Sequential edits to an antibody Fv directed at a DUF3168 domain-containing protein

The target was a DUF3168 domain-containing protein from Eubacteriales, and the sequence used may be one domain of it. The binder was an antibody Fv, a heavy and a light variable domain, each numbered sequentially along its own chain. The structures and binding effects described here are all computed; they are plausible, but they are predictions and not measurements.

Target sequence: MDNQINDLIKRLRLSSTLGGIKFALAYPYSRRPCTLSSRVAVIVPESMELESIGVDCLDYAGKAAIGINLFSPYRLGSPSAFDTMQKIVEQAITPMVTKIYVSPLETDESTECYRLKAVLTFDVDLSKEEENE
Starting design, heavy then light chain: VH: EVQLVQSGAEVKKPGESLKISCKASGYRLSYYWRGWVRQMPGKGLEWMGIIGSDDTLTRYSPSFQGQVTISADKSISTAYLQWSSLKASDTAMYYCARATLLSFAMDYWGQGTLVTVSS VL: DIQMTQSPSSLSASVGDRVTITCQASQDTDGFLNWYQQKPGKAPKLLIYDADSLETGVPSRFSGSGSGTDFTLTISSLQPEDIATYYCQQDNSRSPFTFGQGTKVEIK

Modelled complex:
Amino acid sequence: MDNQINDLIKRLRLSSTLGGIKFALAYPYSRRPCTLSSRVAVIVPESMELESIGVDCLDYAGKAAIGINLFSPYRLGSPSAFDTMQKIVEQAITPMVTKIYVSPLETDESTECYRLKAVLTFDVDLSKEEENE
Amino acid sequence: EVQLVQSGAEVKKPGESLKISCKASGYRLSYYWRGWVRQMPGKGLEWMGIIGSDDTLTRYSPSFQGQVTISADKSISTAYLQWSSLKASDTAMYYCARATLLSFAMDYWGQGTLVTVSS
Amino acid sequence: DIQMTQSPSSLSASVGDRVTITCQASQDTDGFLNWYQQKPGKAPKLLIYDADSLETGVPSRFSGSGSGTDFTLTISSLQPEDIATYYCQQDNSRSPFTFGQGTKVEIK
Repeated sequence: MDNQINDLIKRLRLSSTLGGIKFALAYPYSRRPCTLSSRVAVIVPESMELESIGVDCLDYAGKAAIGINLFSPYRLGSPSAFDTMQKIVEQAITPMVTKIYVSPLETDESTECYRLKAVLTFDVDLSKEEENE
Repeated sequence: EVQLVQSGAEVKKPGESLKISCKASGYRLSYYWRGWVRQMPGKGLEWMGIIGSDDTLTRYSPSFQGQVTISADKSISTAYLQWSSLKASDTAMYYCARATLLSFAMDYWGQGTLVTVSS
Repeated sequence: DIQMTQSPSSLSASVGDRVTITCQASQDTDGFLNWYQQKPGKAPKLLIYDADSLETGVPSRFSGSGSGTDFTLTISSLQPEDIATYYCQQDNSRSPFTFGQGTKVEIK
């Protein structure tokens, strides 16, 4: 599971079309952003639902969700916020992603940013993930 | 203890192939990138490219695209840098380094692999 | 692609001097700028990431500043162990992660 989520984050970070976006794994210790000079995408693990699979009942698979909270400075305009989120979503699509929800546009006075949130749901299989020792 | 252990120094002739390695240990590969950096004798650092946990996520500097192959074997935590036909101008120190998931700043570096290509 | 130009190419200073190294990008980096130190015969060491964030274990006499295309590494009080070559690097994924040419720092 962690490997699949981290591989998604890596795709977003490596994309040349998403250059100039700062990514943070902001949870629960993220500093509240002040006024932002650049676009920021805050990645938040949301949920997992797992069921036992396989004959030995030690293998688990199911669904996981990750949130991507985009903060886009007002000076870039609201069309830029939508365009940025569209590019994020395009980079996020893989066969493992089963659902993508994008929130309505909001404003955030404390950061002087537009906000959009994407929630991506993935298939996960914990029996196939191994950590490097 | 985080470690990036690179394969030993190589002495080669022009036209020969070469594959050097970088084995990672002491951290979770899924949270990091590995990059390759060249340093020619007496010269500065040159970014060659970066790779994720396996071959699926790779990016090259344009200067090295088509000149080298960056690959990885996730099962043994090893990244590779490979030439199909070495040139004398490939003589350099080659560093493997890791970068964090959210930053491409390279916080741990291997010891380097000296490659010497002479006619 | 974003090109990085450092200046000066080398400098000599006395222990205790304030040392300033500049790095200029050909295009806006959006603050994606790192600084490295490389001592002779050693691998590089990360000093600063995100333009102004100090890496863990790096002495507080090192600081980074700047935005857009112009960045500065400052050593507030040069120490003998700071003899090294210093490199900037941009890491905005819009462009390859290019290093500057390096700045060699020596003690008078």

In the starting model, the antibody sat over the target's N-terminal helix, the loop after it (S15 to I21) and the strand beginning at K22. The heavy chain covered the helix. Its first loop made hydrogen bonds to N3, N6 and K10, W33 and L57 lay against K10 and L14, and L102 reached the greasy patch of I9, F23, A24 and L25. The light chain lay along the loop around G19 and G20. The site is rich in positive charge (K10, R11, R13, K22), with the acidic D2 and D7 at its edge. Each mutant below was built on the best design so far, called the reference, which at first was the starting design.

The first mutant carried L to P at heavy position 29 and S to Q at light position 93. Heavy L29 had made a backbone hydrogen bond to the target's K10 and lain against N132, while the side chain of light S93 had bonded to the backbone of S15. It seems that this pair, when placed in the reference, was inconsequential for predicted binding, and the reference was kept. P29 touched only E133, but Q93 bonded to the backbone of L12, R13 and S15 and to the side chain of R13. The longer amide may have offset the contacts lost by the heavy chain.

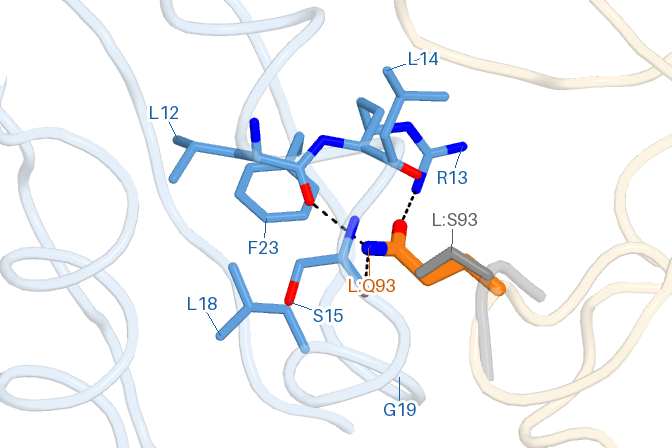
S to Q at light position 93, with the old side chain in gray, the new one in orange and target residues, including R13, S15 and L18, in blue. The close-ups each come from a single predicted structure, whose polar contacts are dashed; the text counts only contacts that most of the models share.

The second mutant combined G to K at heavy position 52 with R to L at light position 94. G52 had come only lightly near K10, and R94 had grazed S16 and G19. Predicted binding strength for this mutant seemed far lower than for the reference, which stayed in place. The model gave no reliable arrangement of the two partners, so no new contacts can be described. A lysine brought close to K10 would set like charges together, which may have contributed, but the two edits were not separated.

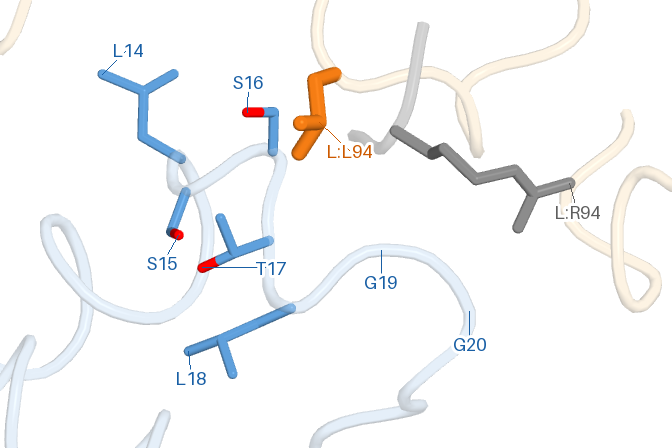
R to L at light position 94, laid onto the earlier design's position beside S16, L18 and G19 of the target.

The third mutant had four edits: S to N at heavy 30, Y to F at heavy 32, F to M at heavy 104 and N to T at light 92. S30 had bonded to N3 and N6, Y32 to K10 through its backbone, and N92 to the backbone of G20; F104 had lain against R13 and L14. The mutant's predicted affinity for the target decreased, and the reference was unchanged. F32 kept its backbone bond, N30 lost its side-chain bond to N6, and M104 no longer covered L14. T92 made only slight contact, perhaps because it is shorter than asparagine and lacks the amide. Light D91 gained a salt bridge with R13, evidently without compensating. No single edit can be blamed.

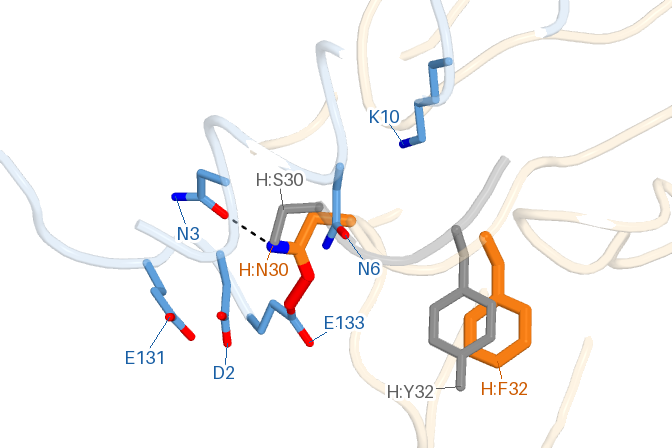
S to N at heavy position 30 and Y to F at heavy position 32, near N3, N6 and K10 of the target.

The fourth mutant carried L to S at heavy 29, W to Y at heavy 33, L to N at heavy 57 and D to S at light 30. W33 had packed against K10 and L14, L57 against K10, R11 and L14, and D30 against G20; L29 had its contacts with K10 and N132. With these edits, the predicted affinity fell far below that of the reference, which was retained. No dependable interface was modelled. Two of the edits replaced greasy side chains with polar ones, which may have weakened packing on the helix, though the combination hides each share.

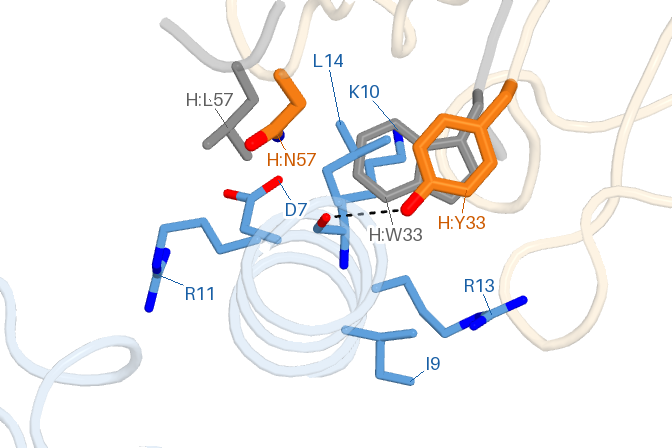
W to Y at heavy position 33 and L to N at heavy position 57, facing K10, R11 and L14 of the target.

The fifth mutant paired Y to N at heavy position 32 with L to M at heavy position 102. Y32 had held K10 through its backbone, and L102 had filled the patch of I9, F23, A24 and L25 while its backbone bonded to R13. Predicted binding went down, and the reference remained. M102 preserved every one of those contacts, but N32 had no steady contact. Heavy R28 also lost its salt bridge with D2, and the backbone bonds from L29 to K10 and S30 to N6 disappeared. Heavy D54 now paired with K10, though close to the like-charged D7. Losing the aromatic ring at 32 may have unsettled the first heavy loop.

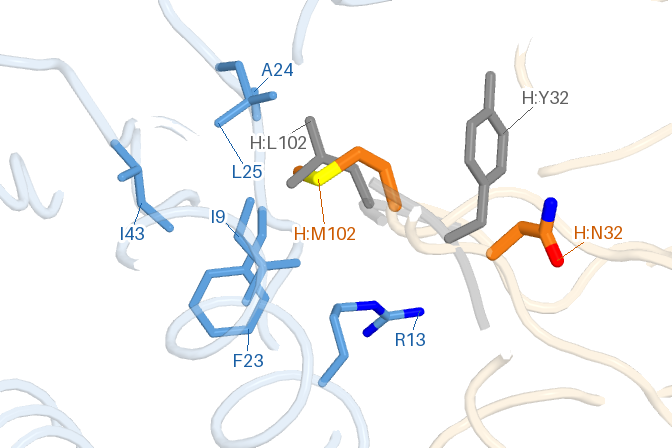
L to M at heavy position 102 and Y to N at heavy position 32, with I9, F23, A24 and L25 among the target residues drawn.

The sixth mutant had L to F at heavy position 102 and F to W at heavy position 104. In the reference, L102 occupied the patch around I9 and F23, and F104 rested on R13 and L14. By prediction, this mutant was classed as strongly affinity-reducing, and the reference was not replaced. Its contacts could not be read from the model with any assurance. Both new side chains are larger than the old ones, so crowding is a possible cause, but the pair was tested only together.

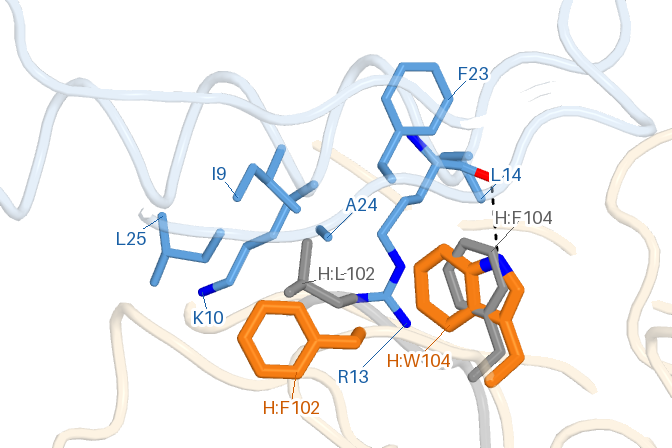
L to F at heavy position 102 and F to W at heavy position 104, near I9, R13, L14 and F23 of the target.

The seventh mutant had a single edit, G to A at heavy position 26, a residue with no steady target contact. It seems that this edit, when placed in the reference, was unfavorable to predicted binding, so the reference stood. A26 made no contact either. The differences lay elsewhere: R28 lost its salt bridge with D2, and L29 and S30 lost backbone bonds to K10 and N6, while D54 gained a salt bridge with K10. Alanine is less flexible than glycine, which may have altered the loop carrying these residues.

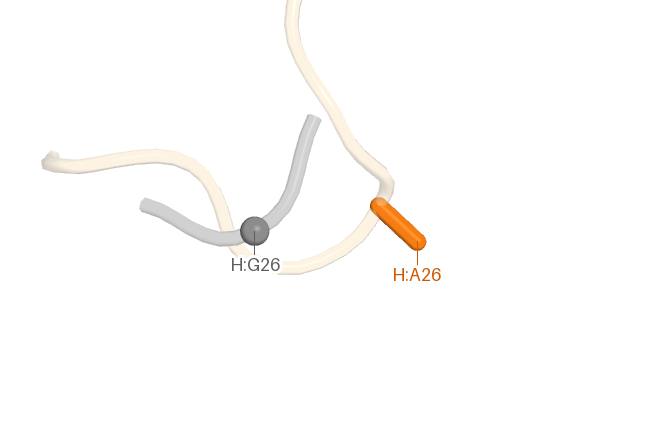
G to A at heavy position 26, with the old binder laid onto the new model and no target residue close enough to be drawn.

The eighth mutant changed L to H at heavy position 57, where leucine had packed on K10, R11 and L14. Predicted binding strength seemed far lower than for the reference, which was carried on. Once more, no trustworthy interface was obtained. As the only edit, it accounts for the predicted loss. Histidine is more polar than leucine and probably a poorer partner for L14 and the greasy parts of the neighboring side chains.

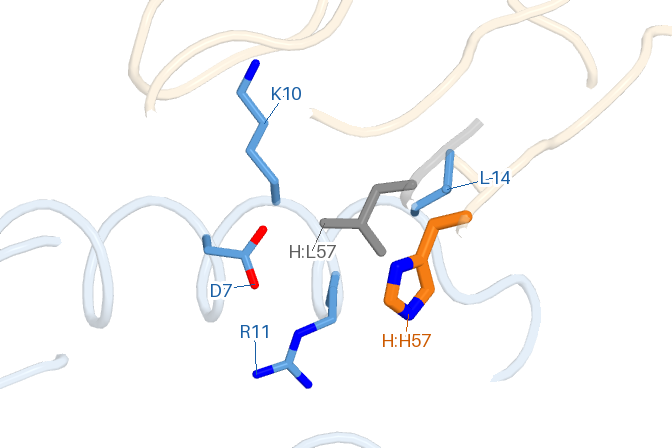
L to H at heavy position 57, beside K10, R11 and L14 of the target.

The ninth mutant changed D to T at light position 91, where the aspartate had no steady contact with the target. The mutant's predicted affinity increased, and it became the new reference. T91 made a backbone hydrogen bond to R13. Light F32 now also packed on R13, and light S93 and F97 on L14, while heavy L101 lost its contact with N6. The small, uncharged threonine may have let the light chain settle more closely here, although losing a negative charge near R13 would not by itself have suggested a gain.

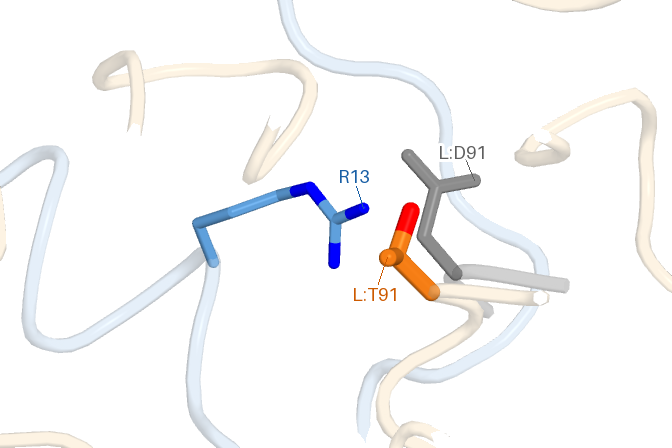
D to T at light position 91, near R13 of the target.

The tenth mutant carried W to F at heavy 33, S to T at heavy 103, F to V at heavy 104 and D to Y at light 30. W33 had covered K10 and L14, F104 had covered R13 and L14, and S103 had no steady contact; D30 had lain on G20 with a backbone bond to K22. With these edits, the predicted affinity rose, and this mutant became the reference. F33 packed on K10, R13 and L14, V104 on R13 alone, and T103 only brushed R13. Y30 kept both contacts of D30, with a larger aromatic surface for G20. Light D50 gained a salt bridge with K22, and T91 a side-chain bond to R13. The credit cannot be divided among the four edits.

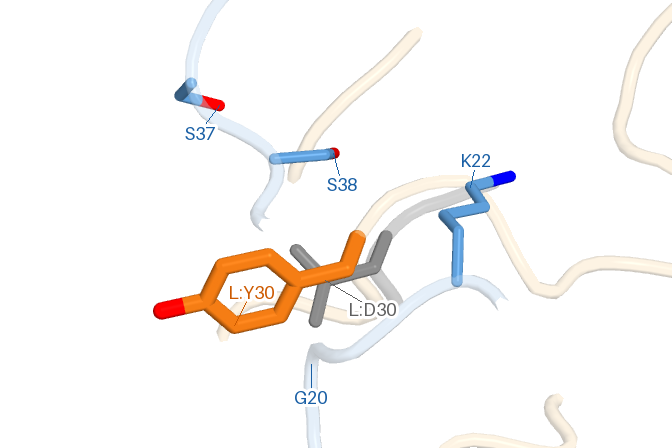
D to Y at light position 30, near G20 and K22 of the target.

The eleventh mutant had Y to W at heavy 32, R to Y at heavy 59, L to I at heavy 102 and Y to S at light 30. Y32 held K10 through its backbone, R59 bonded to the backbone of L14, L102 packed on F23 and A24, and Y30 had the contacts just described. Predicted binding went down, and the reference was retained. W32 kept its backbone bond, Y59 packed on L14 without the hydrogen bond, and I102 still reached F23. S30 merely brushed G20, I21 and K22. Its small side chain offers little surface, a likely but unisolated part of the loss.

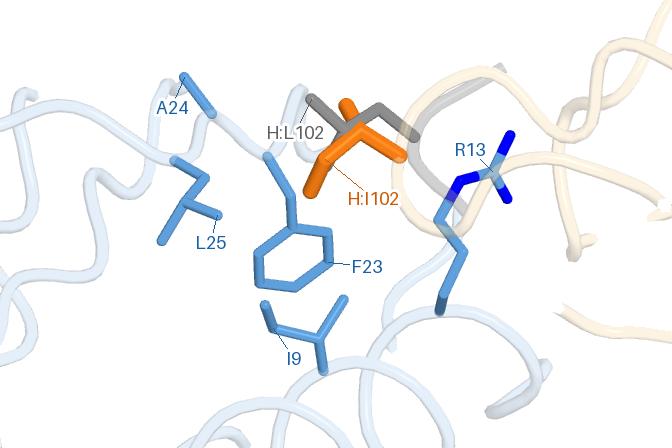
L to I at heavy position 102, near R13, F23, A24 and L25 of the target.

The twelfth mutant combined S to D at heavy position 53 with R to A at light position 94. S53 had formed a hydrogen bond to K10, and R94 had only skimmed S16 and G19. The mutant was classed, by prediction, as affinity-enhancing and was adopted as the reference. D53 formed a salt bridge with K10, despite lying near the like-charged D7, and A94 touched the target as lightly as before. Heavy R59 also packed on L14, while L29 lost its bond to K10 and light N92 its packing on G19. Opposite charges at D53 and K10 offer the plainest explanation, though R94 changed too.

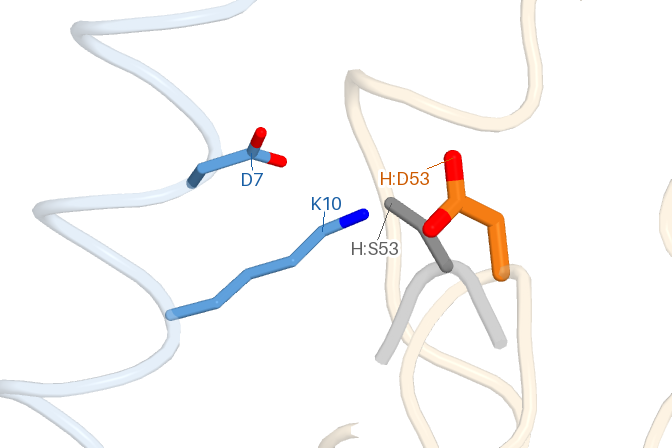
S to D at heavy position 53, near D7 and K10 of the target.

The thirteenth mutant changed S to R at light position 93, where serine's side chain bonded to the backbone of S15. It seems that this edit, when placed in the reference, was unfavorable to predicted binding, and the reference did not change. R93 only grazed S16 and G19. T91 lost its side-chain bond to R13, and V104 its packing there, despite new contacts by N92 with G19 and A94 with L14. The uncharged glutamine had been tolerated here, so the added positive charge near R13 may have mattered more than length.

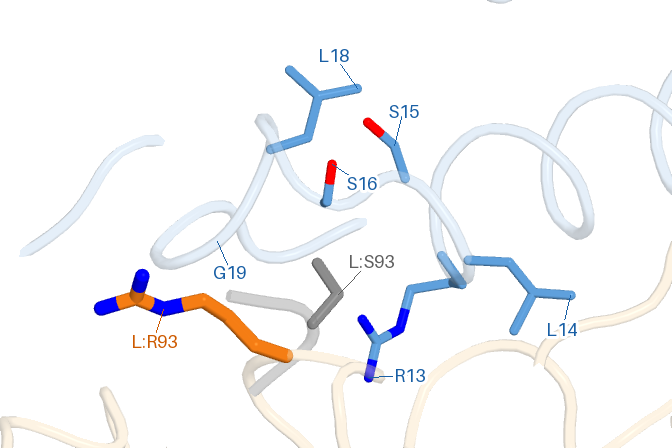
S to R at light position 93, near R13, S15, S16 and G19 of the target.

The fourteenth mutant changed D to E at light position 50, where aspartate formed a salt bridge with K22. Predicted binding strength seemed level with that of the reference, which was kept. E50 preserved the salt bridge, and heavy R59 additionally packed on S16. The shared negative charge probably explains why the exchange was tolerated.

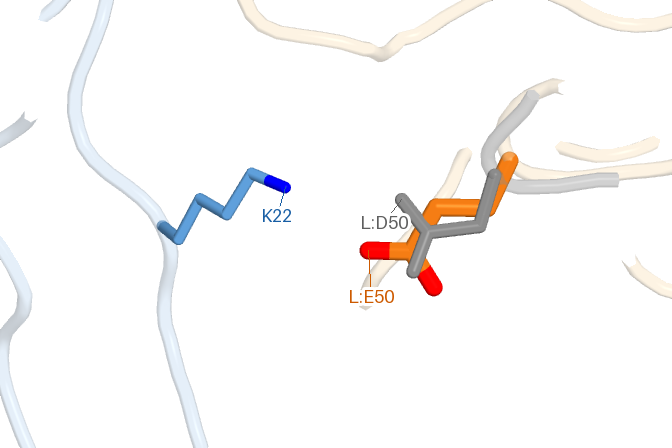
D to E at light position 50, facing K22 of the target.

The fifteenth mutant changed V to L at heavy position 104, where valine packed on R13. The mutant's predicted affinity was maintained, and the reference stayed as it was. L104 packed on both R13 and L14, and L29 regained its backbone bond to K10. The contacts do not explain why these additions brought no predicted gain.

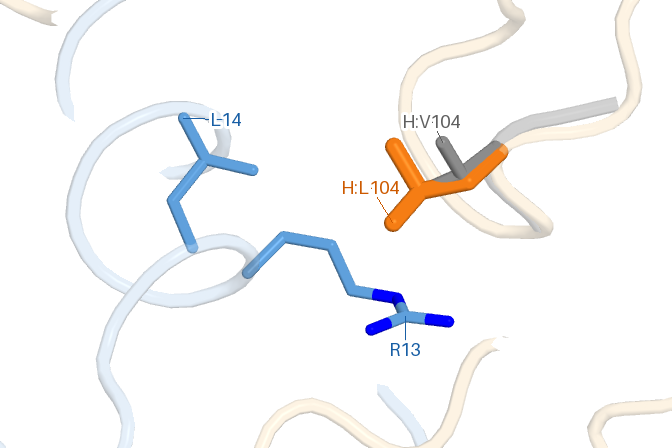
V to L at heavy position 104, near R13 and L14 of the target.

The sixteenth mutant changed F to K at light position 97, where phenylalanine packed on L14. With this edit, the predicted affinity fell far below that of the reference. K97 only brushed R13 and L14. The side-chain bonds of T91 to R13 and S93 to the backbone of S15 were lost, as was V104's packing on R13, while N92 packed on G19. A charged lysine is a poor substitute for an aromatic ring against leucine, and it also brings positive charge toward R13.

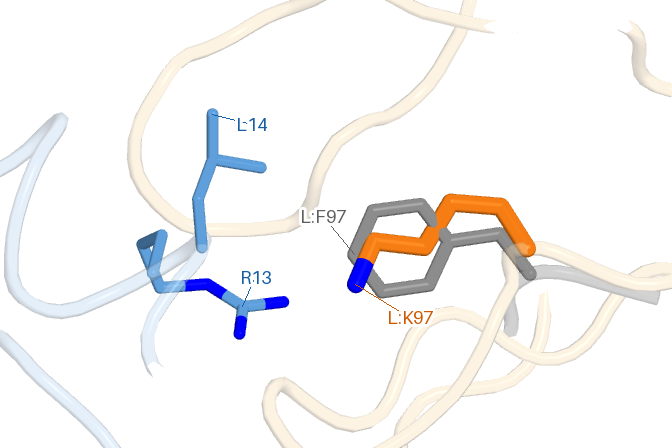
F to K at light position 97, near R13 and L14 of the target.

The best design overall was therefore the twelfth mutant, predicted to bind far more strongly than the starting design. It combined F33, D53, T103 and V104 in the heavy chain with Y30, T91 and A94 in the light chain.

Final design, heavy then light chain: VH: EVQLVQSGAEVKKPGESLKISCKASGYRLSYYFRGWVRQMPGKGLEWMGIIGDDDTLTRYSPSFQGQVTISADKSISTAYLQWSSLKASDTAMYYCARATLLTVAMDYWGQGTLVTVSS VL: DIQMTQSPSSLSASVGDRVTITCQASQDTYGFLNWYQQKPGKAPKLLIYDADSLETGVPSRFSGSGSGTDFTLTISSLQPEDIATYYCQQTNSASPFTFGQGTKVEIK

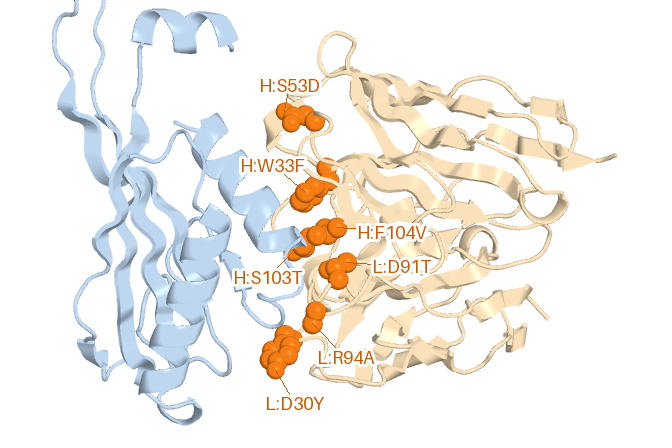
The whole final complex, with the target in pale blue, the binder in pale orange and the side chains that differ from the start as orange spheres.

Taken together, the predictions favor a binder that packs greasy side chains around L14 and sets negative charge against the target's lysines. Heavy position 57 should stay leucine: histidine alone was predicted to be very costly, and asparagine appeared in a mutant that fared as badly. Light position 97 should stay aromatic, since lysine there was also costly. Heavy 102 reaches the patch around I9 and F23 and is best left as leucine. Methionine and isoleucine kept much of its packing but came in weaker mutants, and phenylalanine in a far weaker one, always alongside other edits. At heavy 104, valine and leucine were equivalent in the final setting, so extra bulk is not needed.

For charge, an acid at heavy 53 suits K10, with some doubt because light 94 changed with it, and either acid at light 50 suits K22. New positive charge near K10 or R13 is best avoided. Arginine at light 93 and lysine at light 97 were both predicted to weaken binding, and lysine at heavy 52 belonged to a mutant that fared far worse. Light 93 favors a small or uncharged polar side chain that can bond to the target's backbone. Light 91 favors threonine over aspartate, and light 30 probably favors tyrosine over serine. In the first heavy loop, phenylalanine at 33 was part of a favorable combination, an aromatic residue at 32 appears prudent, and glycine at 26 should be kept even though it touches nothing.